Biochemist: A phenylalanine at the very end of the target chain borders a site rich in leucines. The target is the tRNA-binding domain of mouse cytoplasmic tyrosine-tRNA ligase, and the binder is a nanobody.

Target: IPSRLDIRVGKILSVEKHPDADSLYVEKIDVGEAEPRTVVSGLVQFVPKEELQDRLVVVLCNLKPQKMRGVDSQGMLLCASVEGVSRQVEPLDPPAGSAPGERVF

Starting nanobody: QVQLVESGGGMVQPGGSLRLSCAASGFSISSYIMSWVRRAPGKGPEWVSTISGDGDSKNYADSVKGRFTISRDNAKNTLYLQMNSLKPEDTALYYCAAYKYYDDFGHWGQGTQVTVSS

Structural biologist: All structures here are computed, and each effect rests on a model's assessment of the interface rather than on measurement. Numbering is sequential along each chain, with no antibody scheme, and replacements are always in the binder.

Biochemist: In CDR3, Tyr101 and Tyr102 both touch target Leu63. Tyr102 also meets Gln66 and hydrogen-bonds to the backbones of Lys64 and Ser73. Assume Tyr101→Phe and Tyr102→Asn are introduced. Is binding predicted to drop?

Structural biologist: No, it's predicted to stay level, so the starting design remains the parent, our best so far. Phe101 touches target Leu63 and Gln66, and Asn102 hydrogen-bonds to Gln66, perhaps offsetting the lost backbone bonds.

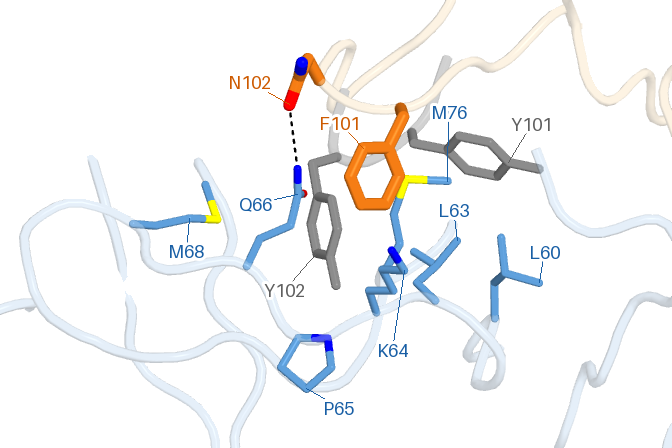
Tyr101→Phe and Tyr102→Asn, with old side chains gray, new ones orange and target residues, including Leu63, Lys64 and Gln66, blue. Dashes in these pictures mark polar contacts in a single prediction; the text follows the consensus of the predictions, so the two can differ.

Biochemist: Can Tyr102→Leu alone, replacing that same hydrogen-bonding ring, out-bind the parent?

Structural biologist: No, it's predicted to fall short. Leucine keeps only the contact with target Gln66. It has no hydroxyl to offer the target backbone, which probably matters.

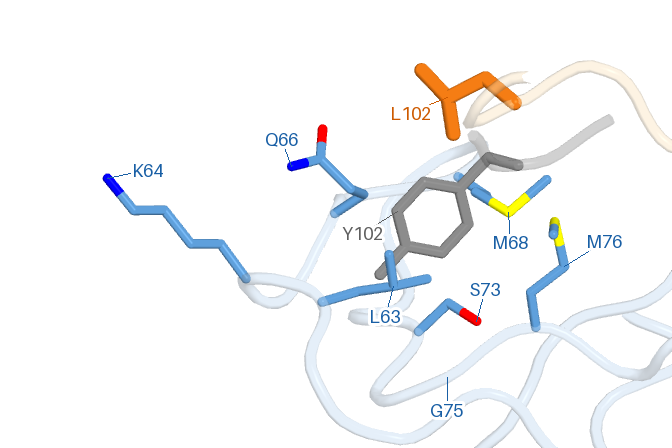
Tyr102→Leu beside target Lys64, Gln66 and Ser73.

Biochemist: Asn59 in CDR2 lies against target Ile7, Val104 and Phe105, with a hydrogen bond to the Val104 backbone. Does Asn59→Val improve binding over the parent?

Structural biologist: Yes, predicted binding improves, and this candidate becomes the parent. Valine gives up the hydrogen bond but keeps those neighbours and adds target Leu5. Such a greasy patch apparently prefers a nonpolar side chain to an amide, which is costly to strip of water.

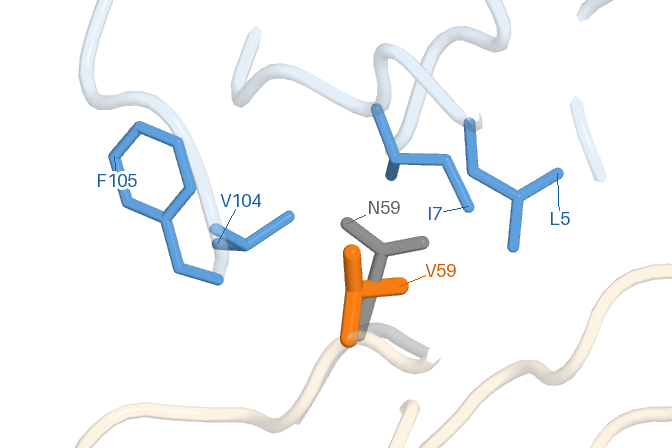
Asn59→Val among target Leu5, Ile7, Val104 and Phe105.

Biochemist: Thr50 in CDR2 touches target Leu5 and Ile7. Tyr99 in CDR3 rests on target Met76 and Leu78 and bonds to the Cys79 backbone. Is binding impaired by Thr50→Leu with Tyr99→Phe?

Structural biologist: Yes, severely in the prediction, and the binder can no longer be placed reliably. Crowding by leucine or loss of the tyrosine hydroxyl could be responsible, but neither is tested alone.

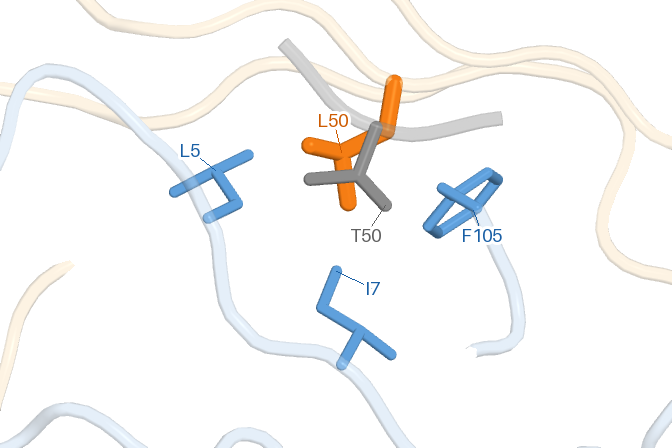
Thr50→Leu with target Leu5, Ile7 and Phe105.

Biochemist: Ile33 in CDR1 only grazes target Leu5 and Leu60, while Val59 sits in its greasy patch. Assume Ile33→Leu and Val59→Asn are introduced. Is binding predicted to drop?

Structural biologist: Yes, it's predicted to drop. Leu33 reaches target Ile1 and Leu5, while Asn59 recovers its backbone bond and loses Leu5. That fits the earlier preference for valine, though Leu33 may contribute.

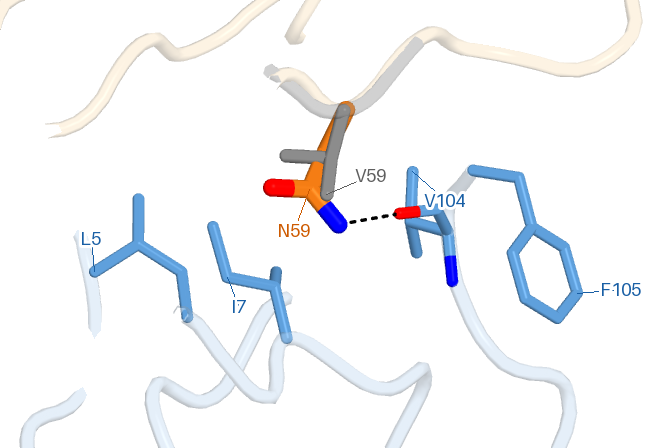
Val59→Asn among target Leu5, Ile7, Val104 and Phe105.

Biochemist: The binder's own Phe105, in CDR3, nestles against target Gly42, Leu43, Phe46, Cys79 and Val89. Can Phe105→Thr out-bind the parent?

Structural biologist: No, its computed binding falls short. Threonine makes no lasting contact with the target, and is probably too small to span that hydrophobic surface.

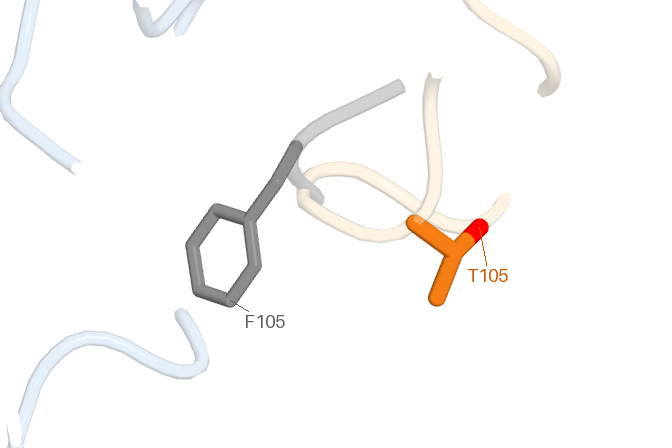
Phe105→Thr, with the old binder laid onto the new pose.

Biochemist: Tyr101 in this parent touches target Ile1 and Leu63. Does the Tyr101→Val version bind better?

Structural biologist: No, predicted binding declines. Valine keeps Leu63 and loses Ile1, and binder Trp47 slips off target Ile7, but these contacts give no clear cause.

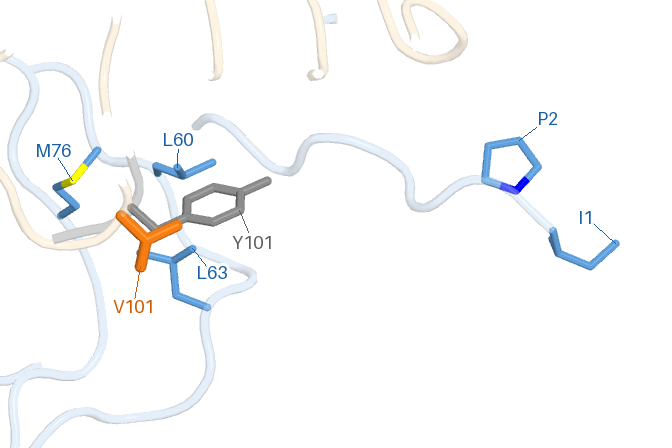
Tyr101→Val near target Ile1, Leu60 and Leu63.

Biochemist: Ile51 in CDR2 just brushes target Leu5. Is binding impaired by Ile51→Phe?

Structural biologist: Probably, though the prediction leaves doubt. The ring hardly reaches Leu5 either, and binder Trp47 loses target Ile7 and Val58, so any harm may be indirect.

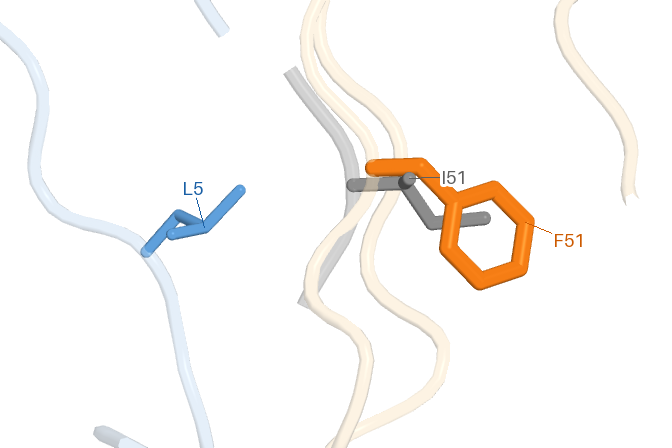
Ile51→Phe near target Leu5.

Biochemist: Back at Tyr101, against target Ile1 and Leu63, assume Tyr101→Trp. Is binding predicted to drop?

Structural biologist: No, it's predicted to stay level, and the parent stays. Tryptophan holds Leu63 and trades Ile1 for target Gln66, so the larger ring seems to bring no net benefit.

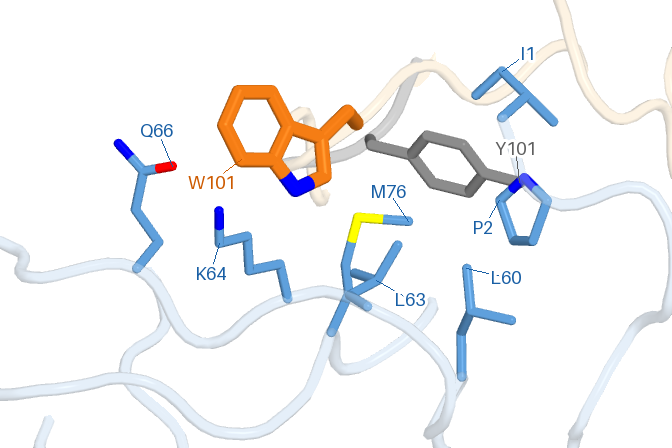
Tyr101→Trp near target Ile1, Leu63 and Gln66.

Biochemist: Asp54 in CDR2 scarcely reaches target Ser3. Can Asp54→Ile out-bind the parent?

Structural biologist: No, it ties in the prediction and isn't kept. Isoleucine finds no steady partner, suggesting that this position lies outside the useful interface.

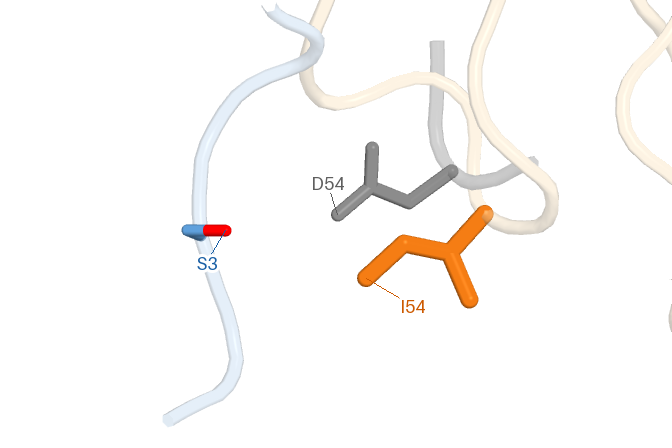
Asp54→Ile near target Ser3.

Biochemist: Binder Phe105 covers the patch around target Phe46 and Val89. Does Phe105→Gly improve on the parent?

Structural biologist: No, modelled binding declines. Glycine merely skims the target, and binder Tyr99 loses target Met76 and Leu78. As with threonine, removing the ring probably leaves the patch uncovered.

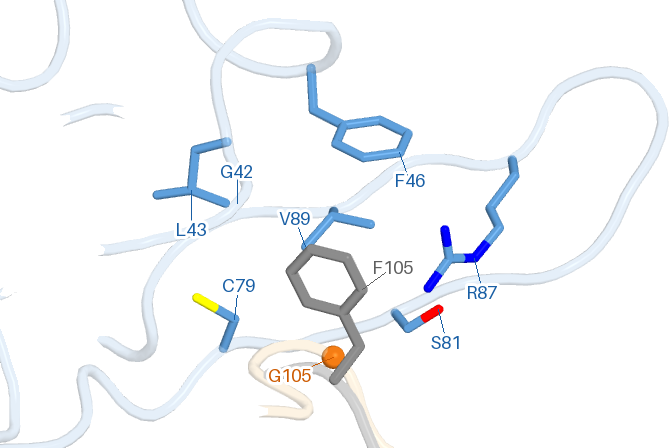
Phe105→Gly with target Phe46, Cys79 and Val89.

Biochemist: Tyr102 lies against target Leu63, Gln66 and Ser73, bonding to the Lys64 and Ser73 backbones. Is binding impaired by Tyr102→Asn alone?

Structural biologist: Yes, it's predicted to be impaired. Asparagine only brushes Gln66 and seems too short for those backbone bonds. Its earlier tie comes with Phe101 and a different parent, either of which might cushion the loss.

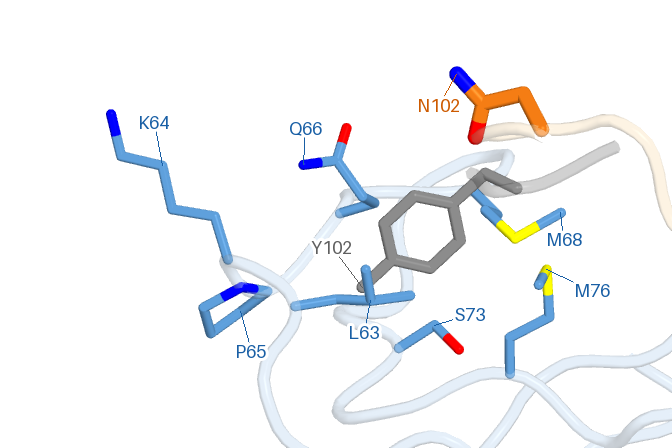
Tyr102→Asn beside target Lys64, Gln66 and Ser73.

Biochemist: Assume Tyr101→Asp replaces the ring touching target Ile1 and Leu63. Is binding predicted to drop?

Structural biologist: No, it's predicted to rise, making this the new parent. Aspartate touches only Leu63, while binder Asp104 gains a backbone-to-backbone hydrogen bond with target Cys79. The loop may sit better, but that bond also appears with tryptophan, which ties, so the contacts don't fully explain the gain.

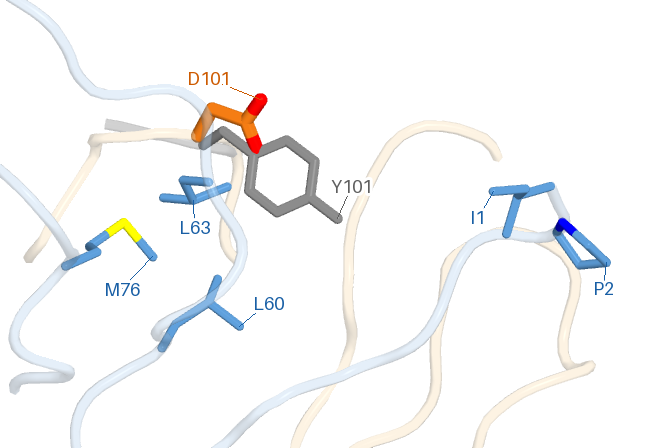
Tyr101→Asp near target Ile1, Leu60 and Leu63.

Biochemist: Ile51 still grazes target Leu5, and Tyr102 still bonds to target Lys64 and Ser73. Can Ile51→Arg with Tyr102→Leu out-bind the parent?

Structural biologist: No, it's expected to fall short. Arg51 stays marginal, and Leu102 touches target Leu63, Gln66 and Met76 without the hydrogen bonds. This echoes Tyr102→Leu alone, although arginine may share the blame.

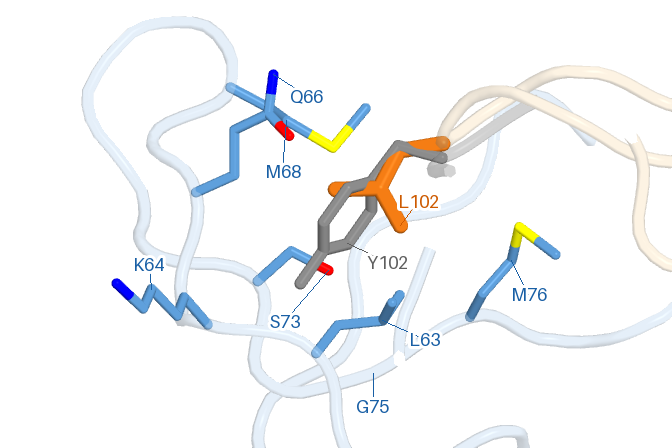
Tyr102→Leu beside target Leu63, Gln66 and Met76.

Biochemist: Ile33 makes only glancing contact with target Leu5 and Leu60, as Ile51 does with Leu5. Does Ile33→Tyr with Ile51→Trp improve binding over the parent?

Structural biologist: Yes, predicted binding improves, and both are carried forward. Tyr33 settles against target Leu5, Leu60 and Leu63 and hydrogen-bonds to Asn62, while Trp51 hardly meets Leu5. The contacts point to tyrosine's longer reach and polar tip, but no candidate separates the two replacements.

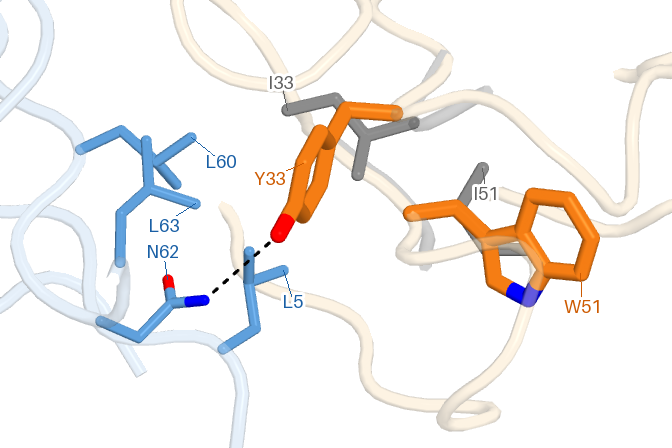
Ile33→Tyr and Ile51→Trp with target Leu5, Leu60, Asn62 and Leu63.

Biochemist: Ser57 in CDR2 touches target Leu5, and binder Phe105 now meets target Gly42, Phe46, Ser81 and Val89. Is binding impaired by Ser57→Gln with Phe105→Trp?

Structural biologist: No, predicted binding is preserved, and the parent stays. Gln57 bonds to the backbones of target Ser3 and Leu5. Trp105 loses Gly42 but adds target Cys79 and Arg87. Another aromatic ring seems acceptable here, at least alongside Gln57.

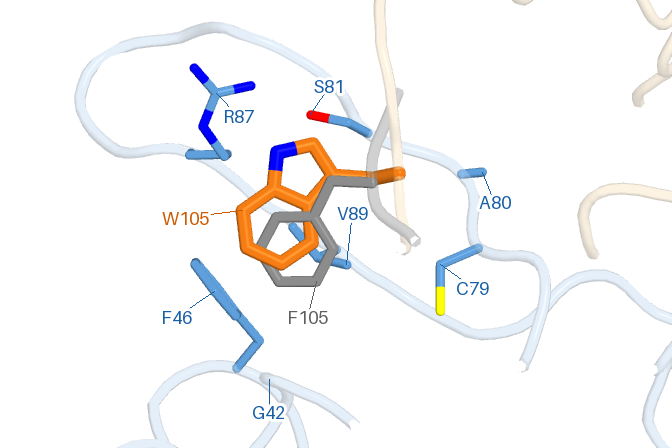
Phe105→Trp with target Phe46, Cys79, Arg87 and Val89.

Biochemist: Asp101 touches target Leu63, and binder Phe105 occupies that same patch. Assume Asp101→Tyr and Phe105→Pro are introduced. Is binding predicted to drop?

Structural biologist: Yes, it's predicted to drop sharply. Tyr101 only skims target Leu63 and Met76, proline keeps just target Phe46 and Val89, and binder Tyr33 loses its bond to Asn62. Proline may distort CDR3 while the reversion undoes an earlier gain, but their shares are unknown.

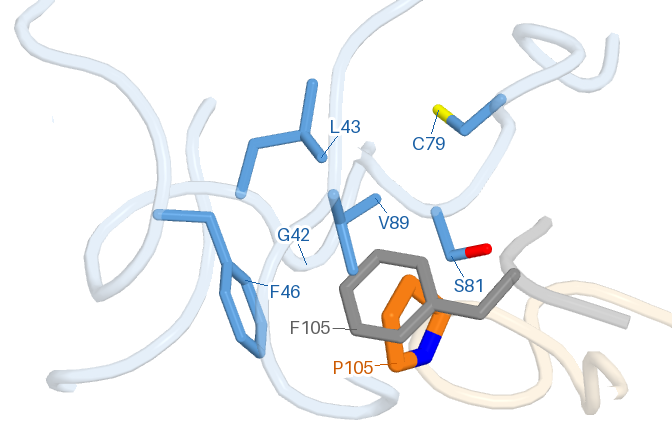
Phe105→Pro with target Gly42, Phe46 and Val89.

Biochemist: Which design is best overall?

Structural biologist: The one carrying Ile33→Tyr, Ile51→Trp, Asn59→Val and Tyr101→Asp. It is predicted to bind far better than the start, with a confidently modelled interface.

Final nanobody: QVQLVESGGGMVQPGGSLRLSCAASGFSISSYYMSWVRRAPGKGPEWVSTWSGDGDSKVYADSVKGRFTISRDNAKNTLYLQMNSLKPEDTALYYCAAYKDYDDFGHWGQGTQVTVSS

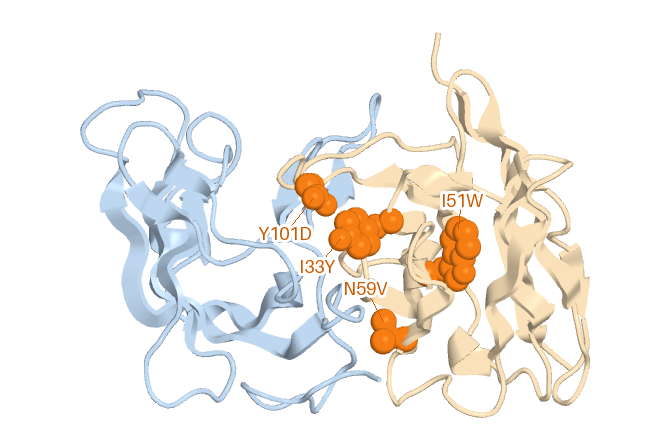
The final complex, with the target pale blue, the binder pale orange and side chains that differ from the start as orange spheres.

Biochemist: What does this target want from a binder?

Structural biologist: The predictions favor covering its hydrophobic patches while hydrogen-bonding to its exposed backbone. On the binder, that means nonpolar valine at 59, a large aromatic at 105 against target Phe46 and Val89, and tyrosine at 102 to reach the backbones of target Lys64 and Ser73. They also favor Tyr33 paired with Trp51, and aspartate over tyrosine, tryptophan or valine at 101.

The binder's framework supplies further contacts, though no replacement tests them. Pro45, Trp47 and Trp108 gather around target Leu92, and Arg39 forms a salt bridge with target Glu90.

The predictions argue against shrinking binder Phe105, replacing Tyr102 with leucine or with asparagine alone, and exchanging Thr50 and Tyr99 together for leucine and phenylalanine. Nor do they reward hydrophobic bulk added on its own at marginal positions such as 51 and 54.